Researcher: The target is large ribosomal subunit protein bL17 from Spirochaetota: MNHKMGYNKLNRDAAHRKAMIRNQVSMLFRQEKIITTKAKALETRRQAERLITRAKVDSVHNRRIVSSRVCGEDVVAKLFTDIAPRFKERNGGYTRIIKLGNRANDAASLVVLELVGQKADEKKNERDKRKAQRKAKKQA

The starting design is a 64-residue minibinder: MSLEERFTRRAIALARDFLRQGMSGDDAIVDALERMLEENDPADMDEDMLKILYRALRRFVASQ

The two are predicted to dock like this:
């Protein structure tokens, strides 16, 4: 039996990790929530937040840089025209990580990585605001 | 049928199909949740809903 080919996968694993992170950043911008491990979420968050900060200035130069780091023209357009404007008054902290649990087989932490201030957050904030306003009126 | 019940049934159906394809239990759970995110309004897939679906998927996979 000949086993001469096994170790080449280590070098390809680094390249596949980079491509996976690029894909996860793209998915995060498309869906604004992704499911992943905590280790991958931390790296994806780092890359995504750098791109959000850059996208606050909509220029040809910045669009070219973002285009090289995400997959799809739809993602680039969404980042510059929709996502980045939401965060114009915030410096960093554009994402959060929510722990779902540990996976049974390898104990890796499974998490949600999501953009802060999504429509769900806005909906909840509006409900909390209405509840506080109603409580204040009742006391008055 | 409540939204939670509809989502739970759909998520379990997805995971069942993934298990039948030979996917591991952990991978089937992640892929089912990612499909739920793709199929549905992000506002409905909030933290509470995703935790509910995750727990239901864990129970389902453990019973297989």
């Amino acid at each position: 039996m000949n086993h001469k080919m096994g170790y080449n996968k280590l070098n390809r694993d680094a390249a596949h990790r980079k491509a996976m992170i690029r894909n996860q950043v793209s998915m995060l911008f498309r869906q604004e929530k992704i499911i992943t491990t905590k280790a991958k979420a931390l790296e994806t968050r780092r890359q995504a937040e750098r791109l959000i900060t850059r996208a606050k200035v909509d220029s040809v130069h910045n669009r070219r840089i973002v285009s090289s780091r995400v997959c799809g023209e739809d993602v680039v357009a969404k980042l510059f025209t929709d996502i980045a404007p939401r965060f114009k008054e915030r410096n960093g902290g554009y994402t959060r990580i929510i722990k779902l649990g540990n996976r049974a087989n390898d104990a890796a932490s499974l998490v949600v990585l999501e953009l802060v201030g999504q429509k769900a957050d806005e909906k909840k904030n509006e409900r909390d605001k209405r509840k506080a306003q109603r409580k204040a009126k009742k006391q008055a | 049928m409540s939204l939670e019940e509809r989502f739970t049934r759909r998520a379990i159906a997805l995971a069942r199909d993934f298990l039948r394809q030979g996917m591991s239990g952990d991978d089937a759970i992640v892929d089912a949740l990612e499909r739920m995110l793709e199929e549905n309004d992000p506002a409905d897939m909030d933290e509470d809903m995703l935790k509910i679906l995750y727990r239901a998927l864990r129970r389902f996979v453990a019973s297989q």

How does it sit?

Modeller: All structures and binding effects here are predicted from modelled interfaces, not measured. On the binder's second helix, L33, E34 and L37 gather around target I35, in a strand, and V30 meets target L110. The following loop hydrogen-bonds to target K33 through the backbone of P42 and M45. The third helix lays E47, L50, Y54 and R58 along target residues I98 to A104, L110 and V112.

Researcher: Is the design with D26->Y and M45->W predicted to bind the target worse?

Modeller: Yes, far worse. Binder D26 lay against target R103, near the like-charged D106, while M45 held target K33 through its backbone. Two bulky rings may be hard to accommodate, but the variant has no reliable pose to show which causes trouble.

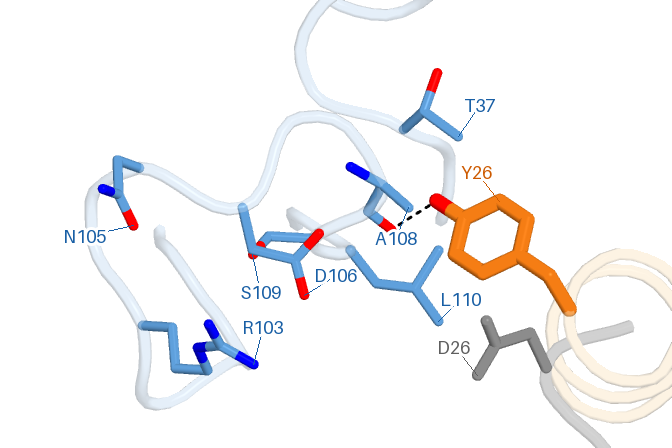
Binder D26->Y near target R103 and D106, with the old side chain gray, the new one orange and target residues blue. Here and below, any dashes link polar atoms that lie close in one sampled model; a bond that most other predictions lack is treated as absent in the text.

Researcher: Would you expect P42->Y with D46->E to help the starting binder engage the target?

Modeller: No, it should hinder engagement. Binder D46 only grazed target K33, whereas the P42 backbone bonded to it. Proline restricts a loop's shape, so removing it may loosen that bond, though the new placement is uncertain.

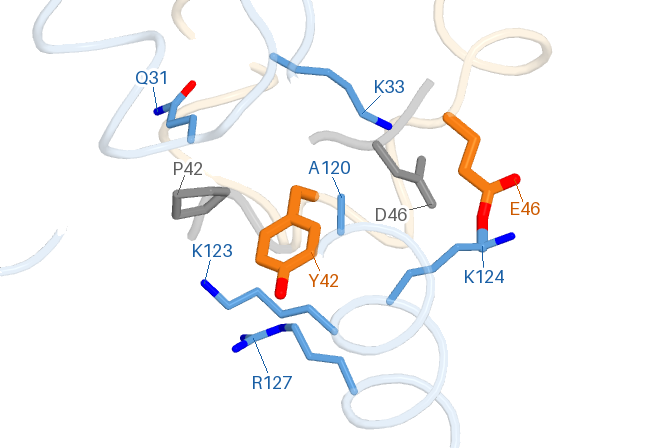
Binder P42->Y and D46->E near target K33, K123 and R127.

Researcher: Is P42->Y with Y54->S expected to enhance or reduce affinity?

Modeller: It is expected to reduce it greatly. Binder Y54 covered target L100, G101 and L110 and hydrogen-bonded to the N102 backbone. Serine keeps a hydroxyl but lacks the ring's reach and surface. With the proline also gone and no dependable pose, the blame cannot be divided.

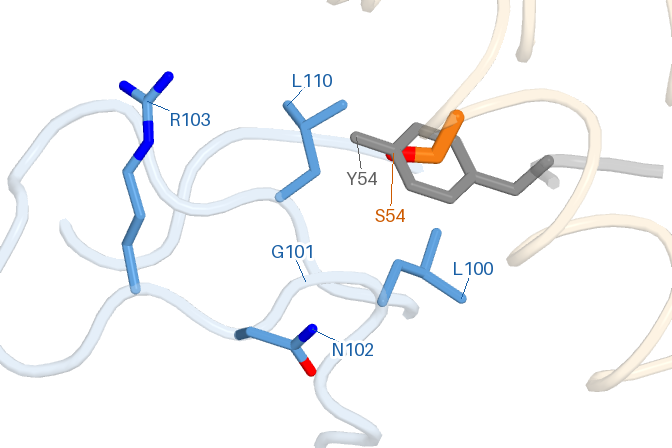
Binder Y54->S near target L100, G101, N102 and L110.

Researcher: Does L37->Y with A43->V undermine what the running best does well?

Modeller: Yes, predicted binding suffers badly. Binder L37 nestled against target K33 and I35, and A43 against target A120. Both replacements are larger, so crowding is plausible, but their contacts are unresolved.

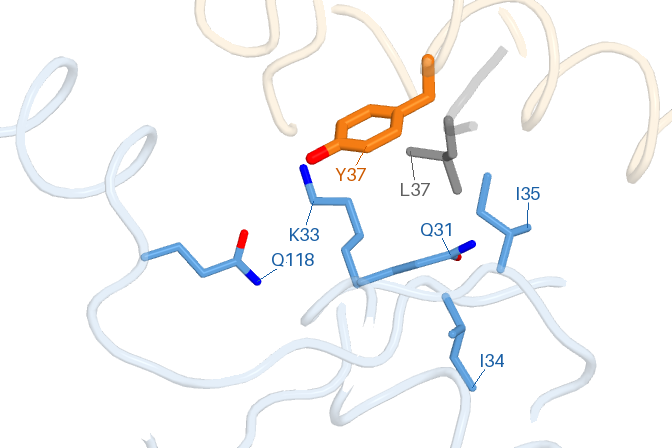
Binder L37->Y near target K33, I34 and I35.

Researcher: Is the E47->D and Y54->K design going to bind worse?

Modeller: Yes, far worse in the prediction. Binder E47 rested on target I98, and aspartate is shorter. Lysine puts a flexible, charged chain where the Y54 ring covered two target leucines. Either could cost packing, though no trustworthy pose emerges.

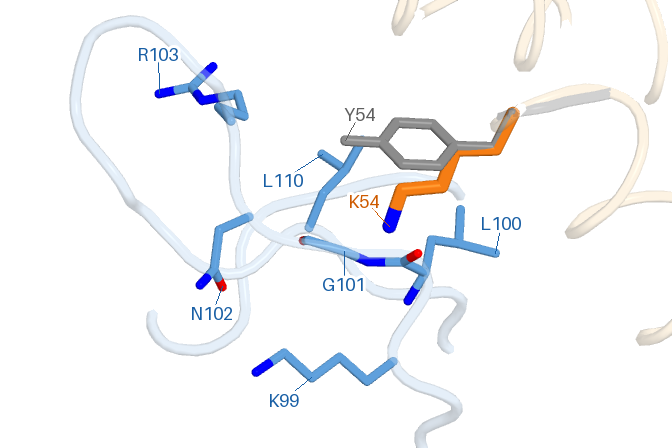
Binder Y54->K near target L100, N102 and L110, with the variant laid onto the earlier design's pose.

Researcher: Would you expect P42->Y with A43->E to help?

Modeller: No, it should hinder binding. The binder loop loses its proline and gains a charge where alanine met target A120, and its new contacts are unclear. Every design carrying P42->Y has fallen behind, which casts suspicion on that mutation without isolating it.

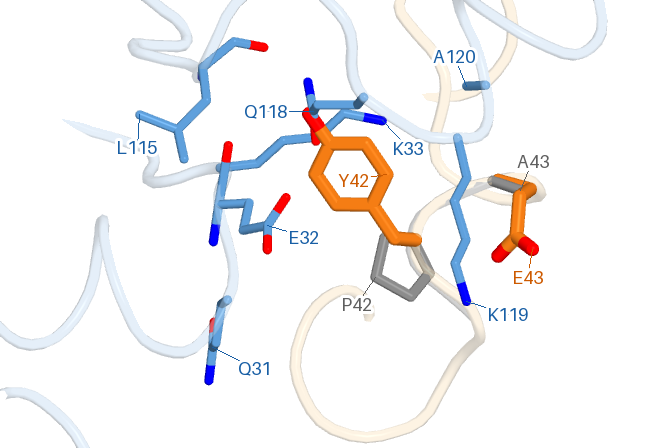
Binder P42->Y and A43->E near target K33 and A120, with the variant laid onto the earlier design's pose.

Researcher: Is L33->M with E47->S expected to be affinity-enhancing or affinity-reducing?

Modeller: It is expected to be neither, so the start remains the running best. Binder M33 keeps target I35 and also reaches L100, while S47 still touches target I98. The long glutamate seems dispensable, unless the two mutations offset each other.

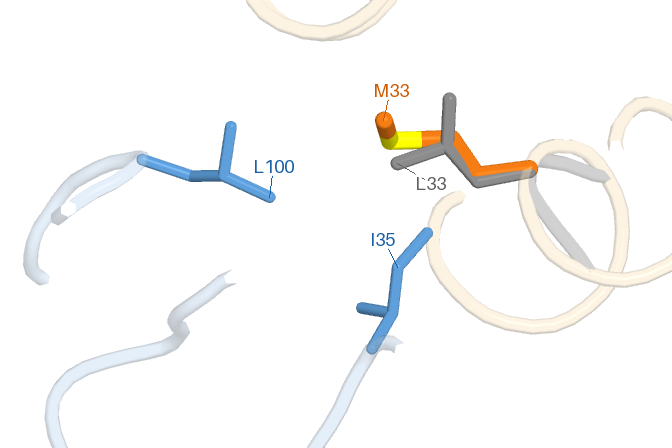
Binder L33->M near target I35 and L100, with the old binder laid onto the new pose.

Researcher: After D26->H and L33->V, does the binder attach better?

Modeller: No, it is predicted to attach less well. Histidine removes the negative charge beside target R103, and valine shortens a side chain that reached target I35. Without a settled pose, both remain only possible causes.

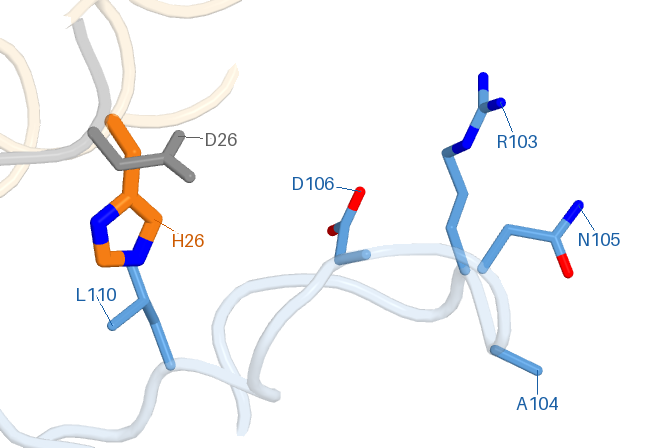
Binder D26->H near target R103, N105 and D106.

Researcher: Does V30->Q undermine the running best?

Modeller: No, it improves predicted binding and is carried forward. Glutamine keeps valine's contact with target L110 and adds a hydrogen bond to the target I35 backbone. Binder L37 also picks up target I34, while D26 leaves target R103 and D106, and Y54 loses its bond to target N102. The gain plausibly comes from an amide long enough to reach the strand's backbone.

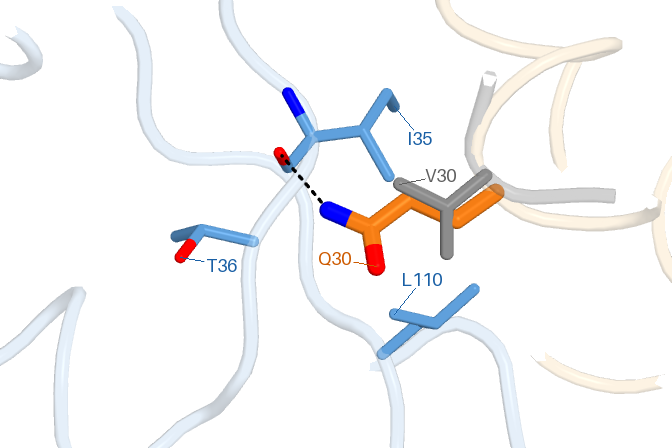
Binder V30->Q near target I35, T36 and L110.

Researcher: On that new running best, are Q30->I and L50->W going to make binding worse?

Modeller: Yes, it is predicted to be far worse. Isoleucine cannot make glutamine's hydrogen bond to target I35, and tryptophan may be too large where binder L50 met target V112. The placement is too uncertain to confirm either idea.

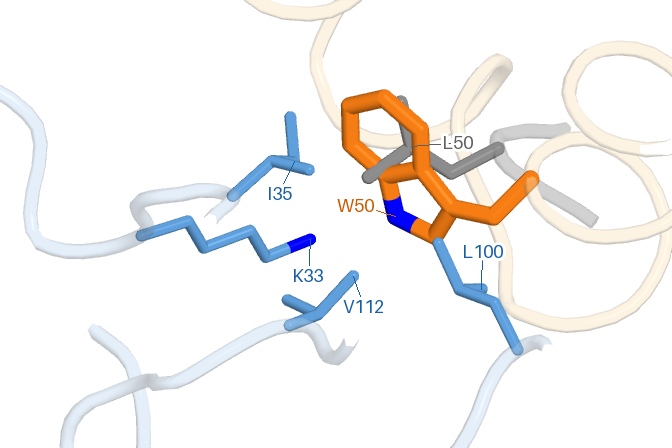
Binder L50->W near target I35, L100 and V112.

Researcher: Would you expect L33->M with M45->D to help engagement?

Modeller: No, it should hinder it. Binder M33 touches target I35 and L110, but D45 loses the backbone bond to target K33, and binder E34 slips off target I35. Since L33->M appeared in a neutral design earlier, M45->D is the likelier culprit, despite offering an acid to a lysine.

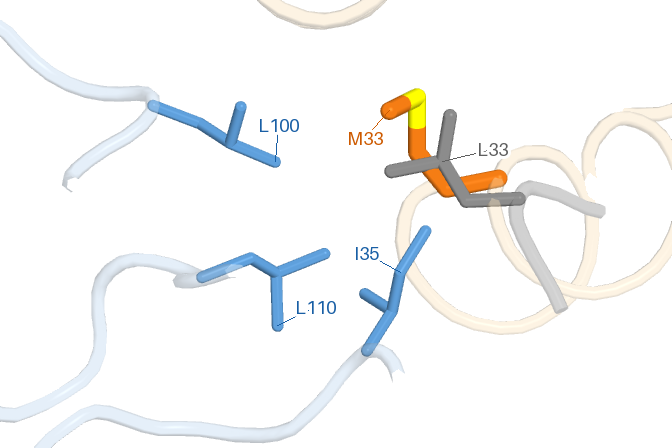
Binder L33->M near target I35, L100 and L110.

Researcher: Is L37->Y alone expected to enhance or reduce affinity?

Modeller: It is expected to reduce it sharply. Leucine fitted against target K33, I34 and I35, and with tyrosine no convincing binding arrangement appears. This mutation is therefore damaging by itself, probably because a broad, rigid ring does not fit there.

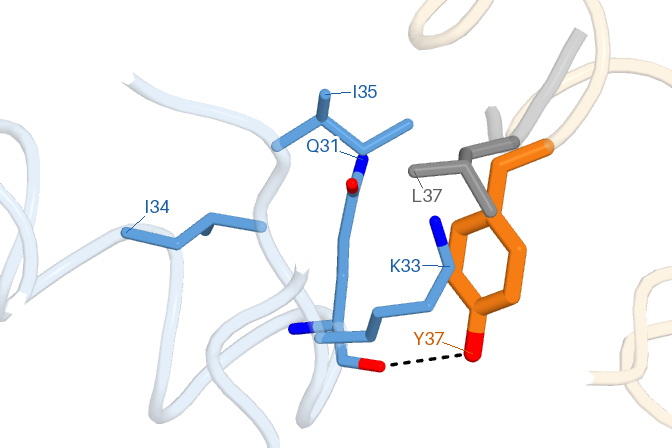
Binder L37->Y near target Q31, K33, I34 and I35.

Researcher: Does the binder attach better after E34->Y?

Modeller: No, less well, by prediction. Tyrosine stays against target I35 and adds a hydrogen bond to its backbone, and binder R58 gains a salt bridge with target D106. Binder L37 does lose target I34, but these contacts do not really explain the decline.

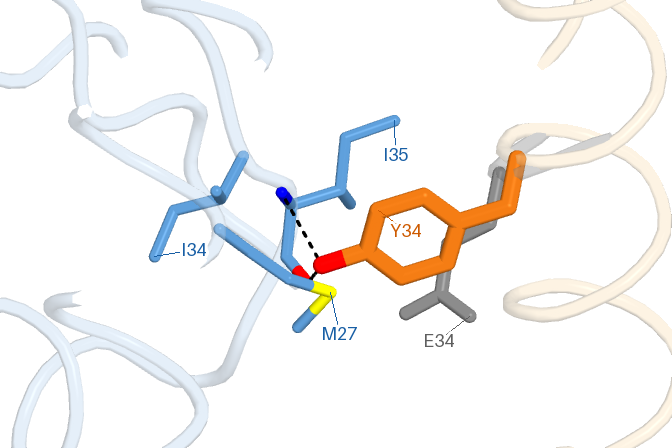
Binder E34->Y near target M27, I34 and I35.

Researcher: Does L37->I with E47->A undermine the running best?

Modeller: No, predicted binding is far better, and both mutations are kept alongside Q30. Binder I37 sits on target K33 and I35, giving up I34, and A47 still meets target I98. Binder D26 returns to target R103 with a salt bridge and bonds to the A104 backbone. Isoleucine's branching may suit the strand, and alanine removes a charge beside a nonpolar residue while favoring helix, but neither can be credited separately.

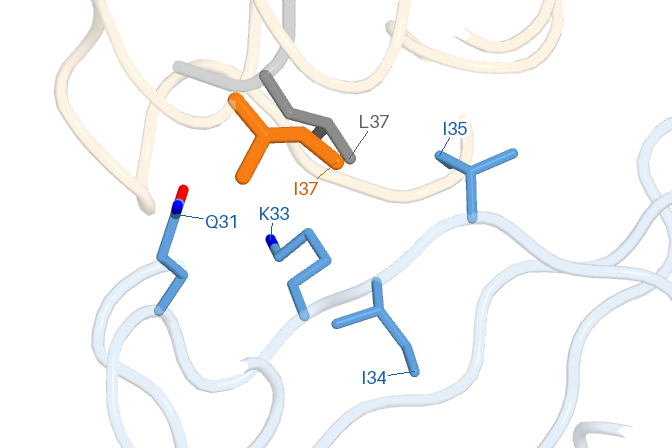
Binder L37->I near target K33, I34 and I35.

Researcher: Is a design adding E34->Y and A47->V going to bind worse?

Modeller: Yes, the prediction is far worse. Binder residue 34 trades target I35 for M27 and Q31, while V47 stays on target I98. Tyrosine was already unfavorable alone, and valine, a poorer helix former than alanine, may add to the cost.

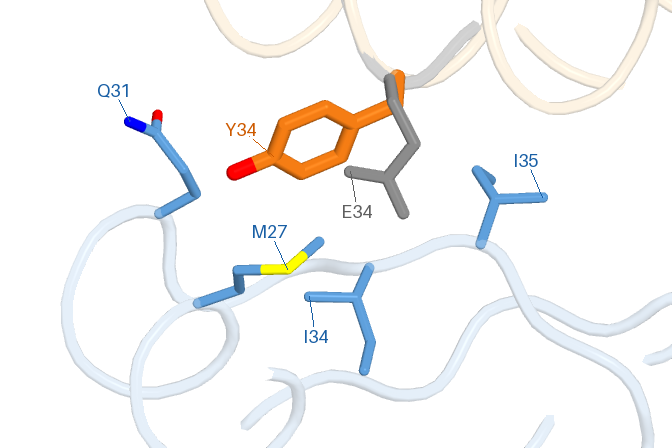
Binder E34->Y near target M27, Q31 and I35.

Researcher: Would you expect E34->Q with E38->K to help?

Modeller: Yes, it should help, and this becomes the running best. Where binder E34 simply leaned on target I35, Q34 hydrogen-bonds to target Q31 and the backbone of K33 and I35, and lies against M27 and I34. Binder K38 touches target Q31 as glutamate did, and D26 loses its salt bridge. An amide can both donate and accept hydrogen bonds, which probably suits this strand, though the lysine may contribute too.

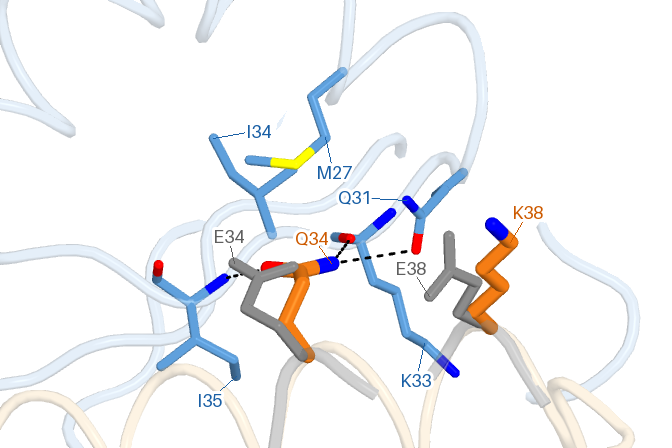
Binder E34->Q and E38->K near target M27, Q31, K33 and I35.

Researcher: Is D26->N with I37->M expected to raise or lower affinity?

Modeller: It is expected to lower it greatly. Binder N26 stays beside target R103 but lacks aspartate's bonds to the backbone of target A104 and N105. M37 adds target I34, and binder K51 reaches target L100, while L50 loses target V112. The lost bonds or shifted packing could be responsible.

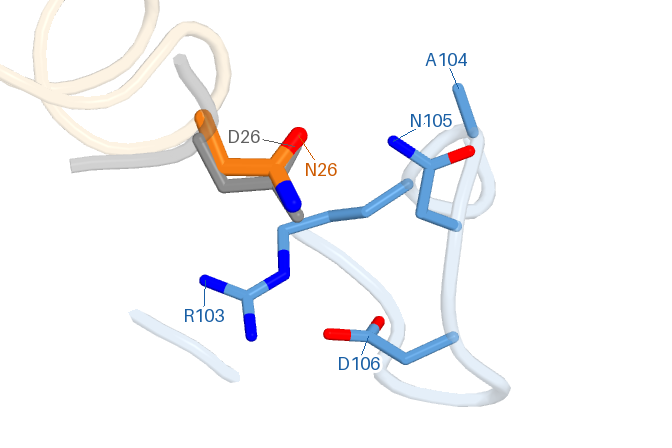
Binder D26->N near target R103, A104 and N105.

Researcher: After Q30->D and D41->I, does the binder attach better?

Modeller: No, it is modelled to attach less well. Binder D30 keeps target L110 and, along with binder D26 and D27, forms salt bridges to target R103, but it gives up target I35. Binder D41 only brushed target K123, and I41 finds no lasting partner. The added charge pairs seem not to repay the lost backbone bond, although D41->I could also disturb the loop.

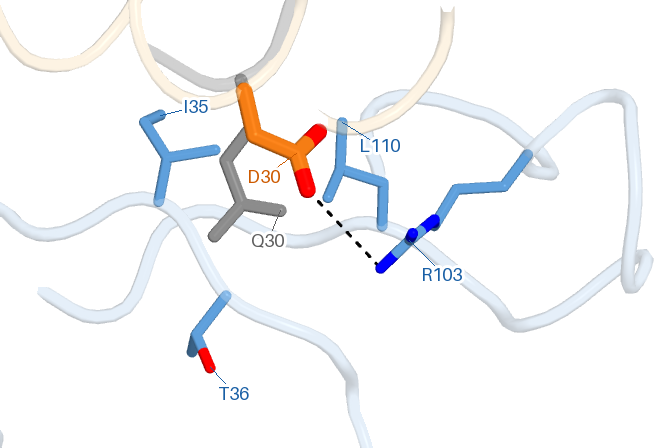
Binder Q30->D near target I35, R103 and L110.

Researcher: Does I37->A with D46->Q undermine the running best?

Modeller: Yes, it weakens predicted binding. Alanine loses target I35 and scarcely reaches K33, while glutamine forfeits the salt bridge binder D46 was making with target R127. Binder K51 gains target L100, but D26 lets go of target R103, A104 and N105, and binder R58 approaches the like-charged R103. Both mutations plausibly cost something.

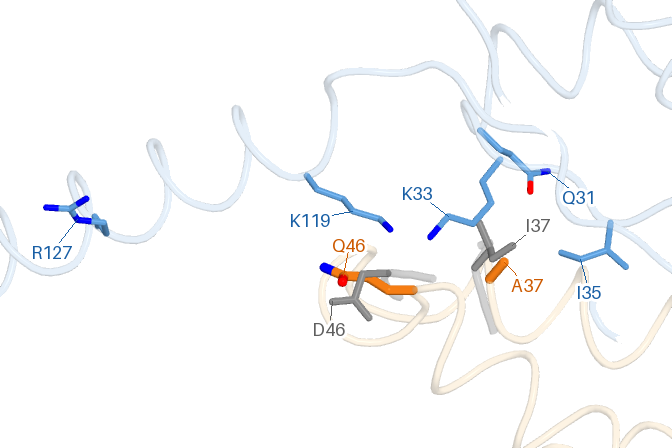
Binder D46->Q and I37->A near target K33, I35 and R127.

Researcher: Which design is best overall?

Modeller: The one carrying V30->Q, E34->Q, L37->I, E38->K and E47->A. It has a confidently modelled interface and is predicted to bind far better than the start: MSLEERFTRRAIALARDFLRQGMSGDDAIQDALQRMIKENDPADMDADMLKILYRALRRFVASQ

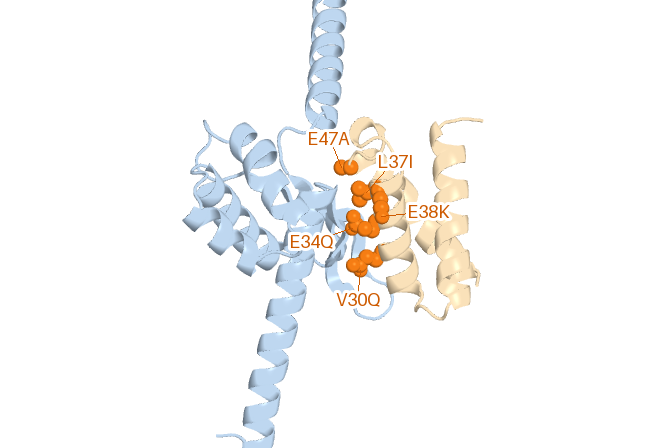
The whole final complex, with the target pale blue, the binder pale orange and side chains that differ from the start as orange spheres.

Researcher: What does this target want from a binder?

Modeller: The predictions favor hydrogen bonds to the target backbone at K33 and I35, with compact nonpolar packing alongside. On the binder, that means glutamines at 30 and 34, leucine or perhaps methionine at 33, isoleucine at 37, and K38 beside target Q31. They also favor a small residue at 47 against target I98, and retaining L50 on target V112 and the Y54 ring over target L100 and L110. Binder D26 holds the target loop at R103 to N105, while the binder's own loop reaches target K33 through P42 and M45 and target R127 through D46.

The clearest things to avoid are tyrosines at binder positions 34 and 37, each unfavorable alone. Paired mutations argue, less directly, against removing the Y54 ring, replacing D26, P42 or M45, shrinking residue 37, or trading a backbone hydrogen bond for extra salt bridges.